The site on this target, a DUF2096 domain-containing protein from unclassified Candidatus Bathyarchaeota, poses a problem of mixed chemistry. Its largely helical surface combines acidic glutamates and basic arginines with leucine, methionine and aromatic side chains. A binder must cover the nonpolar parts while accommodating charges of both signs.

Target sequence: MNYEPAWRVLEALVLDLKKKHVIVLPDLIDDLKSAQTLINIYKTDPTALEVVTQIETYFETLESNLLYLAGSDVGEDYANAWLRRLYEARMQGGRETPPGRSRFVSGVPKGEYWIRIQLSDLIRDEEVDTLLAQRGLISEAQANGYRLIYGKKENVTAFIKEVSEKLRRQKPPTSK

The starting binder is a 112-residue nanobody: EVQLVESGGGLVQAGGSLRLSCVASGIGANVNSMAWYRQPPGNERDWVATIKGKLTLYADSVKGRFTVSRDNAKNTLYLQMNSLEPEDTATYYCWDYLRNIWGQGTLVTVSS

In silico complex, binder last:
């Protein structure tokens, strides 16, 4: 994840609060500087996962305190606008769809489309296996009842549409 | 080692309501900085709602129909979905966006 866009939004929020004469305590300014230092370390070595926990801890403190000040000292609409900017910046810095994006997924060949879903409460595993086989898709069981499904994009997409349609037709006769 | 588990998905008629839950478990689990996403069949994921502290954000397509909330004592995030439309059909995911932890997803199907 690239933390720098979100850090810049936090810095901009501090500056805007100061411009509005809101007191931002020195401890928060120190936290902002400490987060920047850790972000720079992470950029140099993205495998330093221990730094990630520290960055996230600083962000939790910064976001919570600065958004509280924004809401209490300026107003809720102002605070919501900054929350939106901050959230969008976090999405820009490392946005991933939950099962279908660039996050590492072990065992999926490069360039293949994938989804991770849990269907065990809605469709029996043998029915899922049948639908996958009809489309030439590969499935692997994962922790907590997840299935990793991968293959050609059009085939994964068609599988999702078929599953959604099948679930819709399983219910008792209904009025429309 | 925090885990998120969604529940409450299912089949519902258009105009109906459904409440999704996302339970956070594990040492240090909380639901302070959370979002709901959905992945419609054959499409990329869409942002639905975000909650941080007392602040909430909603996608334009769900404003006025969906409400995100939480119960800190139960470490549970909720999504109340009202006036459901067929376009709301998707797998819904909760996300701890500070820790980058995703739930497994729960399928919601809205029939016409």
């Amino acid at each position: 994840m690239n933390y720098e866009p979100a850090w810049r939004v936090l810095e901009a929020l501090v500056l805007d609060l100061k411009k509005k004469h809101v007191i931002v305590l020195p401890d928060l300014i120190d936290d902002l500087k400490s987060a920047q230092t850790l972000i720079n370390i992470y950029k140099t070595d993205p495998t330093a996962l221990e730094v990630v926990t520290q960055i996230e801890t600083y962000f939790e403190t910064l976001e919570s305190n600065l958004l509280y000040l924004a809401g209490s000292d300026v107003g809720e609409d102002y605070a919501n606008a900054w929350l939106r900017r901050l959230y969008e910046a976090r999405m820009q810095g490392g946005r991933e769809t939950p099962p279908g994006r660039s996050r590492f997924v072990s065992g999926v060949p490069k360039g293949e489309y994938w989804i991770r879903i849990q269907l065990s409460d809605l469709i029996r595993d043998e029915e899922v296996d049948t639908l996958l086989a009809q489309r030439g898709l590969i499935s692997e069981a994962q922790a907590n009842g997840y299935r990793l499904i991968y293959g050609k994009k059009e085939n994964v997409t068609a599988f999702i549409k078929e599953v959604s349609e099948k679930l819709r037709r399983q219910k008792p006769p209904t009025s429309k | 080692e925090v885990q998120l588990v969604e529940s409450g998905g299912g089949l519902v008629q258009a105009g109906g309501s459904l409440r999704l839950s996302c339970v956070a478990s594990g040492i240090g689990a909380n639901v302070n900085s959370m979002a709901w996403y959905r992945q419609p069949p054959g499409n990329e994921r869409d942002w639905v709602a975000t909650i941080k502290g007392k602040l909430t954000l909603y996608a334009d397509s769900v404003k006025g129909r969906f409400t995100v909330s939480r119960d800190n004592a139960k470490n549970t995030l909720y999504l109340q979905m009202n006036s459901l439309e067929p376009e709301d059909t998707a797998t819904y995911y909760c996300w701890d966006y500070l820790r980058n932890i995703w739930g497994q997803g729960t399928l919601v199907t809205v029939s016409s």

Residues are numbered sequentially along each chain, without an antibody scheme. All structures and binding effects described here are computed, and none has been measured at the bench. Each candidate modifies the incumbent, the best design so far.

## Candidate 1: Tyr97Asp + Arg99Ser + Asn100Leu

These changes fall in the binder's CDR3 loop. Tyr97 lies against target Tyr87 and Arg90, with a backbone hydrogen bond to the latter, while Arg99 grazes target Glu56 and Asn100 touches target Met1. The candidate scores far below the starting design. It has no reliable pose, and although losing the aromatic ring is a plausible cause, the changes cannot be separated here.

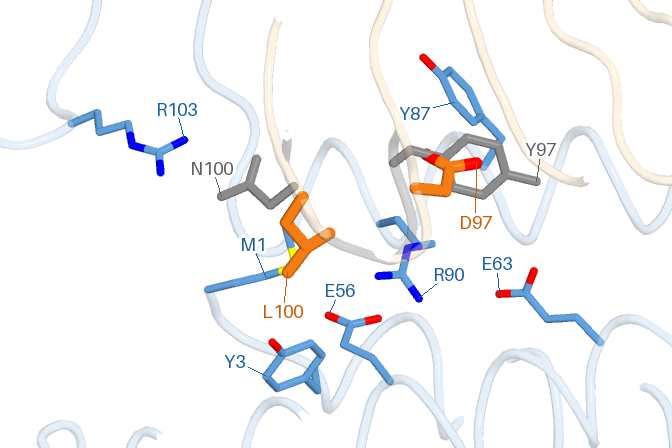
Tyr97Asp + Asn100Leu laid onto the earlier pose, with old side chains gray, new ones orange, and target residues including Met1, Tyr87 and Arg90 blue. Dashes in these pictures mark polar contacts in a single prediction; only those that persist from model to model count as bonds in the text.

## Candidate 2: Thr50Ser

In CDR2, binder Thr50 rests against target Tyr87. Serine is predicted to be deleterious. The model cannot place this variant with confidence, but the missing methyl group may have helped it pack against the ring.

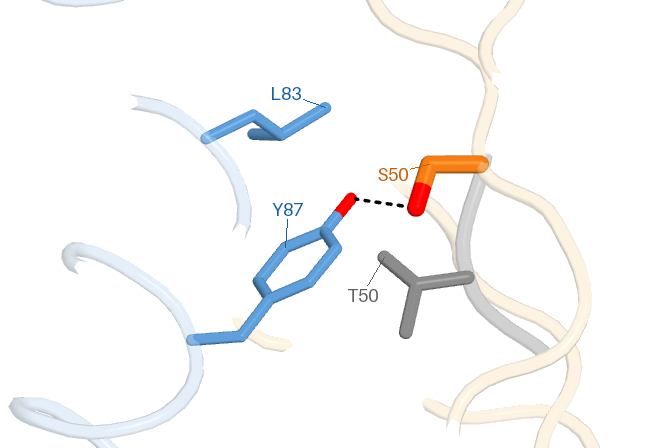
Thr50Ser beside target Leu83 and Tyr87.

## Candidate 3: Leu98Arg

Arginine replaces a CDR3 leucine that touches target Glu60. By the model, the result is much less likely to bind. A positive charge looks suited to the nearby glutamates, but no dependable pose emerges to explain the loss.

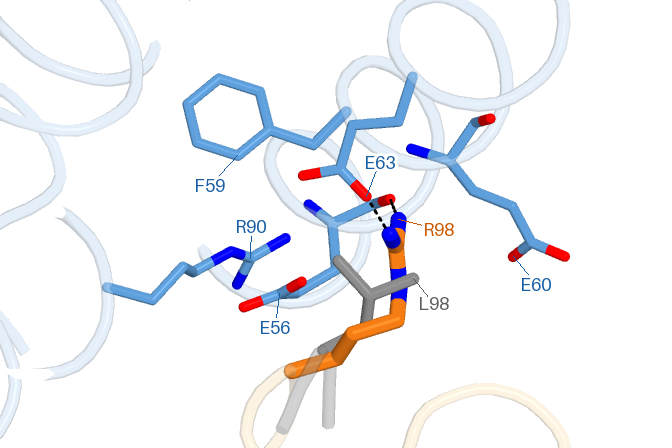
Leu98Arg with target Glu56, Glu60, Glu63 and Arg90.

## Candidate 4: Lys52His

Lys52 in CDR2 forms a salt bridge with target Glu63, hydrogen bonds to Ser64 and contacts Leu83. Histidine is computed to be strongly unfavorable. Its contacts are uncertain, though a shorter, mostly neutral side chain may fail to reach the same partners.

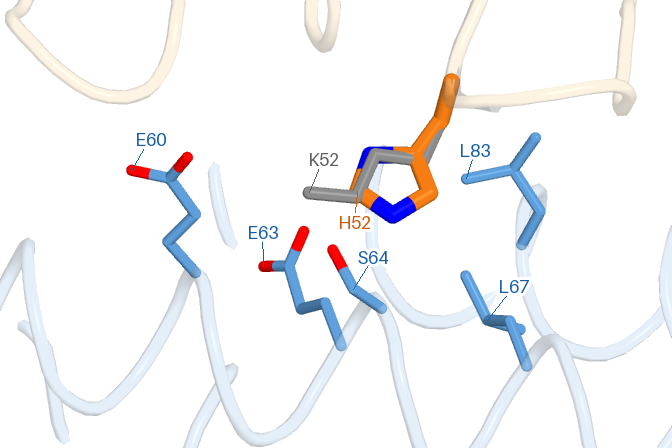
Lys52His laid onto the earlier pose, near target Glu63, Ser64 and Leu83.

## Candidate 5: Leu57Phe

Binder Leu57, also in CDR2, sits against target Asn80, Leu83 and Arg84. With phenylalanine, the design is expected to be a much weaker binder. There is no trustworthy pose, but a bulky ring may fit this partly polar patch poorly.

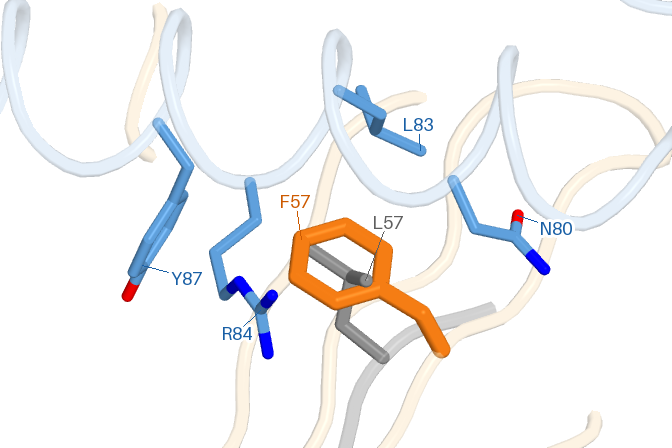
Leu57Phe near target Asn80, Leu83 and Arg84.

## Candidate 6: Thr50Met + Lys52Tyr + Leu55Ile

In CDR2, Thr50 touches target Tyr87, Lys52 pairs with target Glu63, and Leu55 covers target Leu67, Ala79 and Leu83. Changing them together scores far below the incumbent. The binding geometry is unresolved, and no single change can take the blame.

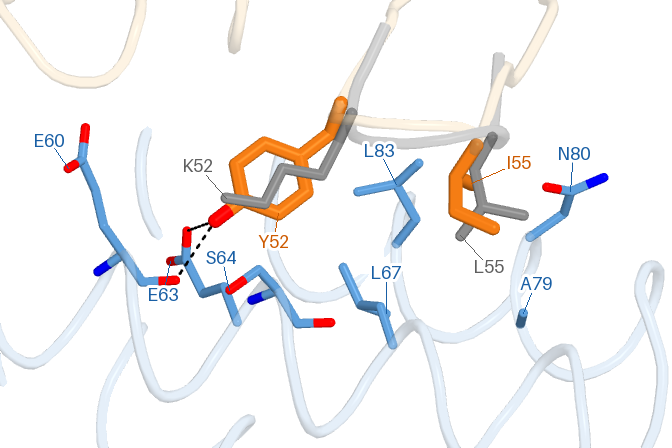
Lys52Tyr + Leu55Ile with target Glu63, Leu67, Ala79 and Leu83.

## Candidate 7: Asn32Phe

Asn32 in CDR1 only brushes target Glu60 and Ser64. Phenylalanine is predicted to be highly deleterious. Without a credible pose, one can only infer that a large nonpolar group is ill suited to these polar neighbors or disturbs the loop.

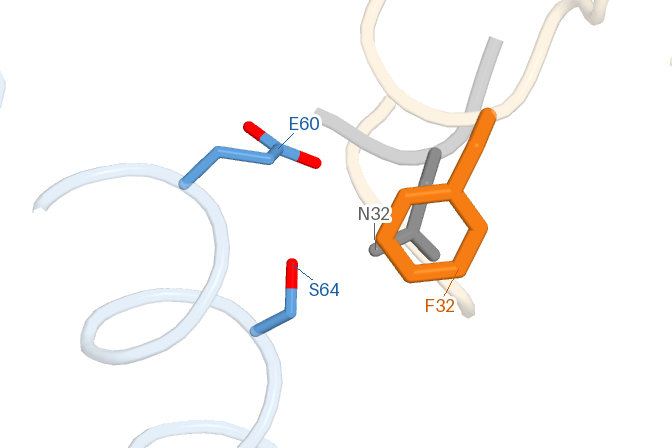
Asn32Phe beside target Glu60 and Ser64.

## Candidate 8: Thr50Ser + Leu55Ile + Tyr97Trp

Binder Thr50 and Tyr97 both contact target Tyr87, Tyr97 also meets Arg90, and binder Leu55 lies on the nonpolar patch around target Leu83. The combination is far less likely to bind, by the model, and cannot be placed reliably. Thr50Ser is unfavorable alone, but the shares of the other changes are unknown. The starting design remains the incumbent.

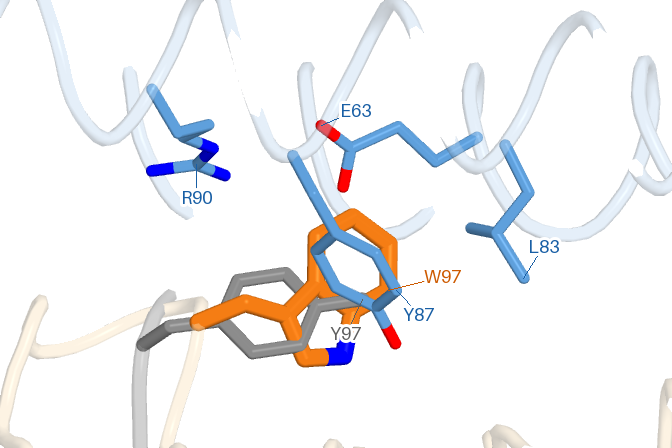
Tyr97Trp with target Glu63, Leu83, Tyr87 and Arg90.

## Candidate 9: Leu57Asp + Leu98Arg + Arg99Asn

Charged residues replace Leu57, which touches target Asn80, Leu83 and Arg84, and Leu98, which touches target Glu60. Arg99, in marginal contact with target Glu56, becomes neutral. This candidate scores above the starting design and becomes the incumbent, carrying all three changes forward.

The pose shifts. Asp57 contacts target Asn80 and forms a salt bridge with Arg84. Arg98 pairs with target Glu56, Glu60 and Glu63 and makes a backbone hydrogen bond to Arg90, although their positive charges lie close. Asn99 has no persistent contact. Elsewhere, binder Met34 and Ile51 gain backbone hydrogen bonds to target Tyr87 as framework Tyr37 and Trp47 stop packing against it, and binder Lys52 trades its hydrogen bond to Ser64 for contact with Leu67.

Complementary charges probably help. Yet Leu98Arg alone is strongly unfavorable in the model, so any benefit from it appears to depend on the accompanying changes.

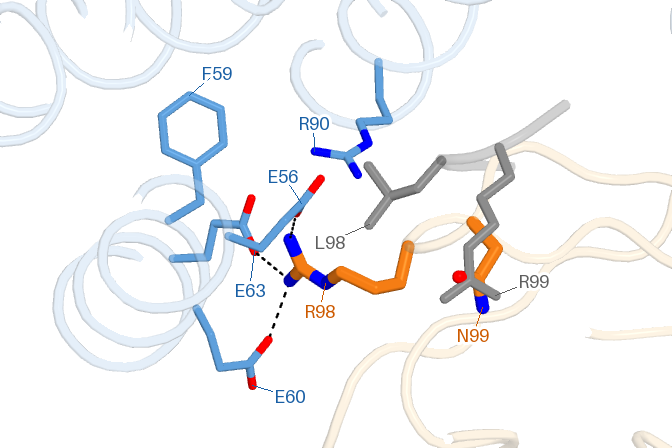
Leu98Arg + Arg99Asn with target Glu56, Glu60, Glu63 and Arg90.

## Candidate 10: Asp57Gln

A neutral amide replaces binder Asp57, which touches target Asn80 and pairs with Arg84. The variant is expected to be a weaker binder than the incumbent. In a shifted pose, Gln57 keeps the Asn80 contact but has no salt bridge, suggesting that negative charge is useful here.

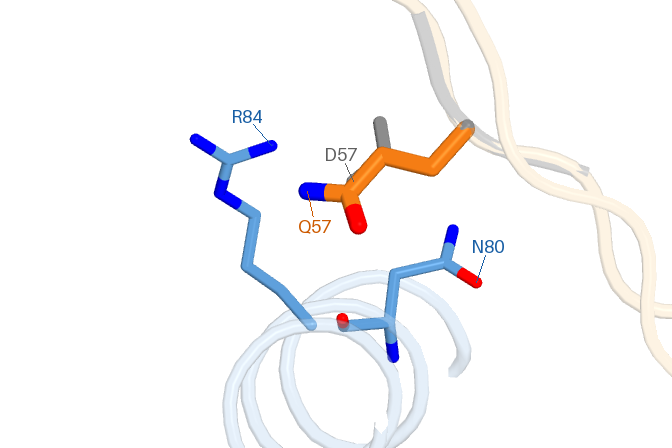
Asp57Gln near target Asn80 and Arg84, with the old binder laid onto the new pose.

## Candidate 11: Tyr97Phe

Binder Tyr97 now hydrogen bonds to target Glu63, lies against Leu86, Tyr87 and Arg90, and retains its backbone bond to Arg90. Removing just its hydroxyl is computed to be very unfavorable. No reliable pose remains, and the likeliest inference is that the bond to Glu63 helps anchor CDR3.

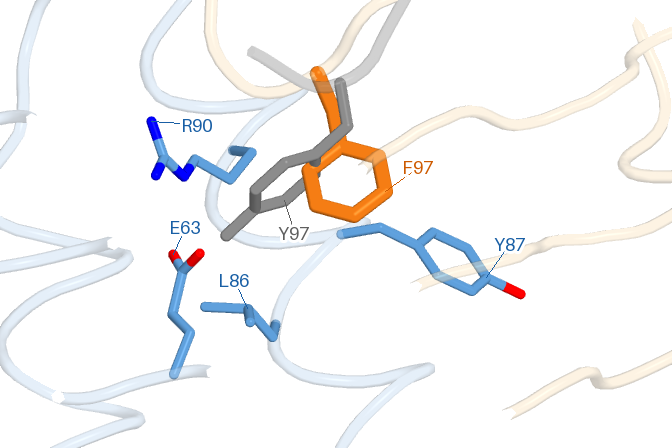
Tyr97Phe among target Glu63, Leu86, Tyr87 and Arg90.

## Candidate 12: Lys52Ser

In the incumbent, Lys52 pairs with target Glu63 and runs alongside Leu67, Leu83 and Tyr87. Serine is predicted to be deleterious. It reaches only Leu83, while binder Leu55 loses target Leu67 and binder Asp57 loses its salt bridge. The small side chain probably leaves this space underfilled.

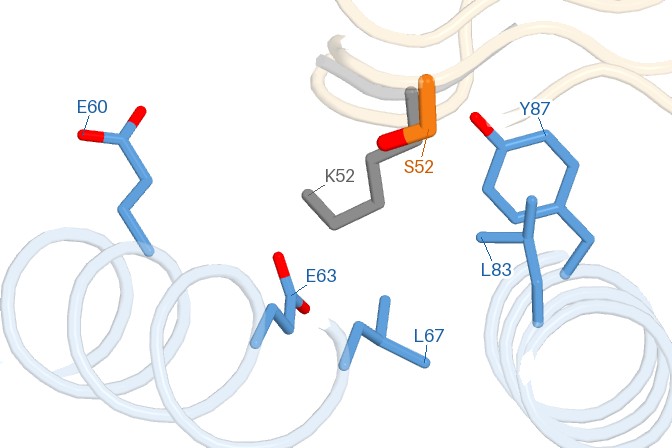
Lys52Ser with target Glu63, Leu67, Leu83 and Tyr87.

## Candidate 13: Lys52Tyr

Tyrosine replaces the same lysine, removing the charge that pairs with target Glu63. The design is more likely to bind, by the model, and becomes the incumbent. Tyr52 hydrogen bonds to Glu63 and preserves the packing against target Leu67, Leu83 and Tyr87. Binder Asn100 gains a hydrogen bond to the backbone of target Arg90, although binder Thr50 loses Leu83 and Asp57 loses its bridge to Arg84.

Position 52 seems to need reach, packing surface and a polar tip more than charge, which would explain why the shorter histidine and serine fare poorly. Candidate 6 also contains Lys52Tyr, so its loss presumably reflects its other changes or the earlier background.

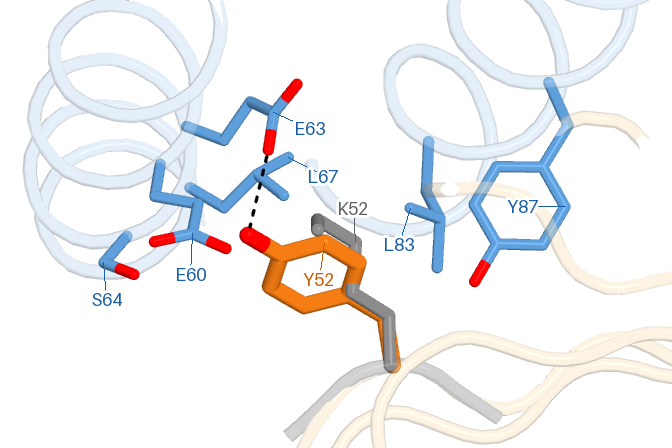
Lys52Tyr with target Glu63, Leu67, Leu83 and Tyr87.

## Candidate 14: Asn100Trp

Asn100 in CDR3 touches target Met1 and bonds to the backbone of Arg90. Tryptophan is predicted to be beneficial and is carried forward. It keeps both interactions and spreads across target Arg90, Met91, Gly94 and Arg95, so added buried surface is the likely reason.

The pose also shifts, restoring the contact of binder Thr50 with Leu83 and the bridge from Asp57 to Arg84. Binder Tyr58 gains a backbone hydrogen bond to target Arg84, while Arg98 gives up its salt bridge with target Glu60.

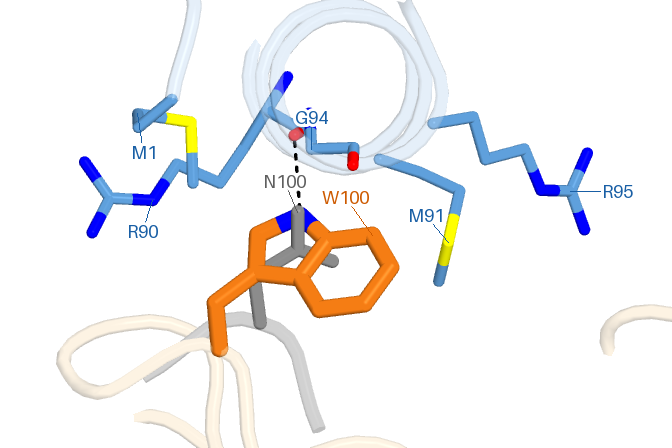
Asn100Trp with target Met1, Arg90, Met91, Gly94 and Arg95.

## Candidate 15: Tyr97Asp

Binder Tyr97 still hydrogen bonds to target Glu63 and sits against Tyr87 and Arg90. Aspartate, introduced alone this time, scores far below the incumbent. The binder adopts a different pose in which Asp97 only skims target Glu56 and Arg90. Losing the ring and hydroxyl probably removes an anchor, and nearby glutamates may repel the new charge.

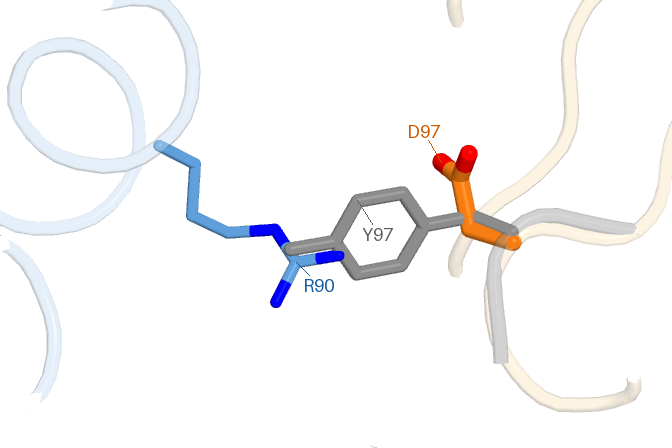
Tyr97Asp near target Arg90, with the old binder laid onto the new pose.

## The design and its site

Candidate 14 is the best overall, carrying Lys52Tyr + Leu57Asp + Leu98Arg + Arg99Asn + Asn100Trp. It scores far above the starting design, and its interface is predicted with confidence.

Final sequence: EVQLVESGGGLVQAGGSLRLSCVASGIGANVNSMAWYRQPPGNERDWVATIYGKLTDYADSVKGRFTVSRDNAKNTLYLQMNSLEPEDTATYYCWDYRNWIWGQGTLVTVSS

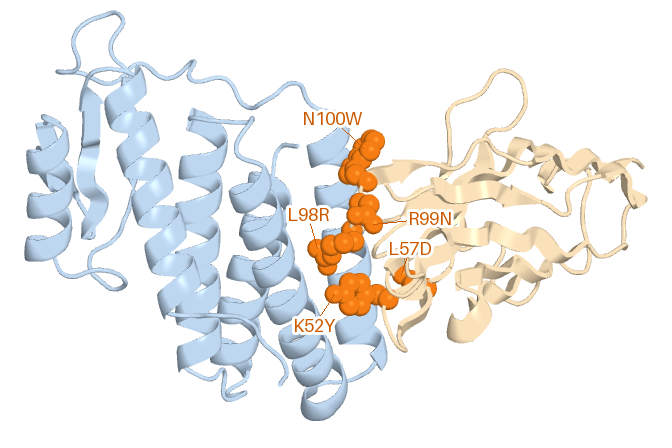
The whole final complex, with the target pale blue, the binder pale orange and side chains that differ from the start as orange spheres.

The predictions favor a binder that surrounds target Tyr87 and covers its nonpolar neighbors. Binder Ala35, Thr50, Tyr52, Trp95 and Tyr97 pack around that ring, and Met34 and Ile51 add backbone hydrogen bonds. Binder Leu55 covers target Leu67, Ala79 and Leu83, though it is never changed alone. Tyrosine is preferred at binder positions 52 and 97, where it combines packing with a hydrogen bond to target Glu63, and tryptophan at 100 extends coverage toward target Gly94 and Arg95.

Around this core, the predictions favor complementary charges: aspartate at 57 facing target Arg84, and arginine at 98 facing the glutamates. The arginine is supported only together with Asp57 and Asn99, so the three are best kept as a set.

The model disfavors short side chains at 52, glutamine at 57 and any tested replacement of Tyr97, even phenylalanine. In the starting background, it also disfavors serine at 50 and phenylalanine at 32 or 57.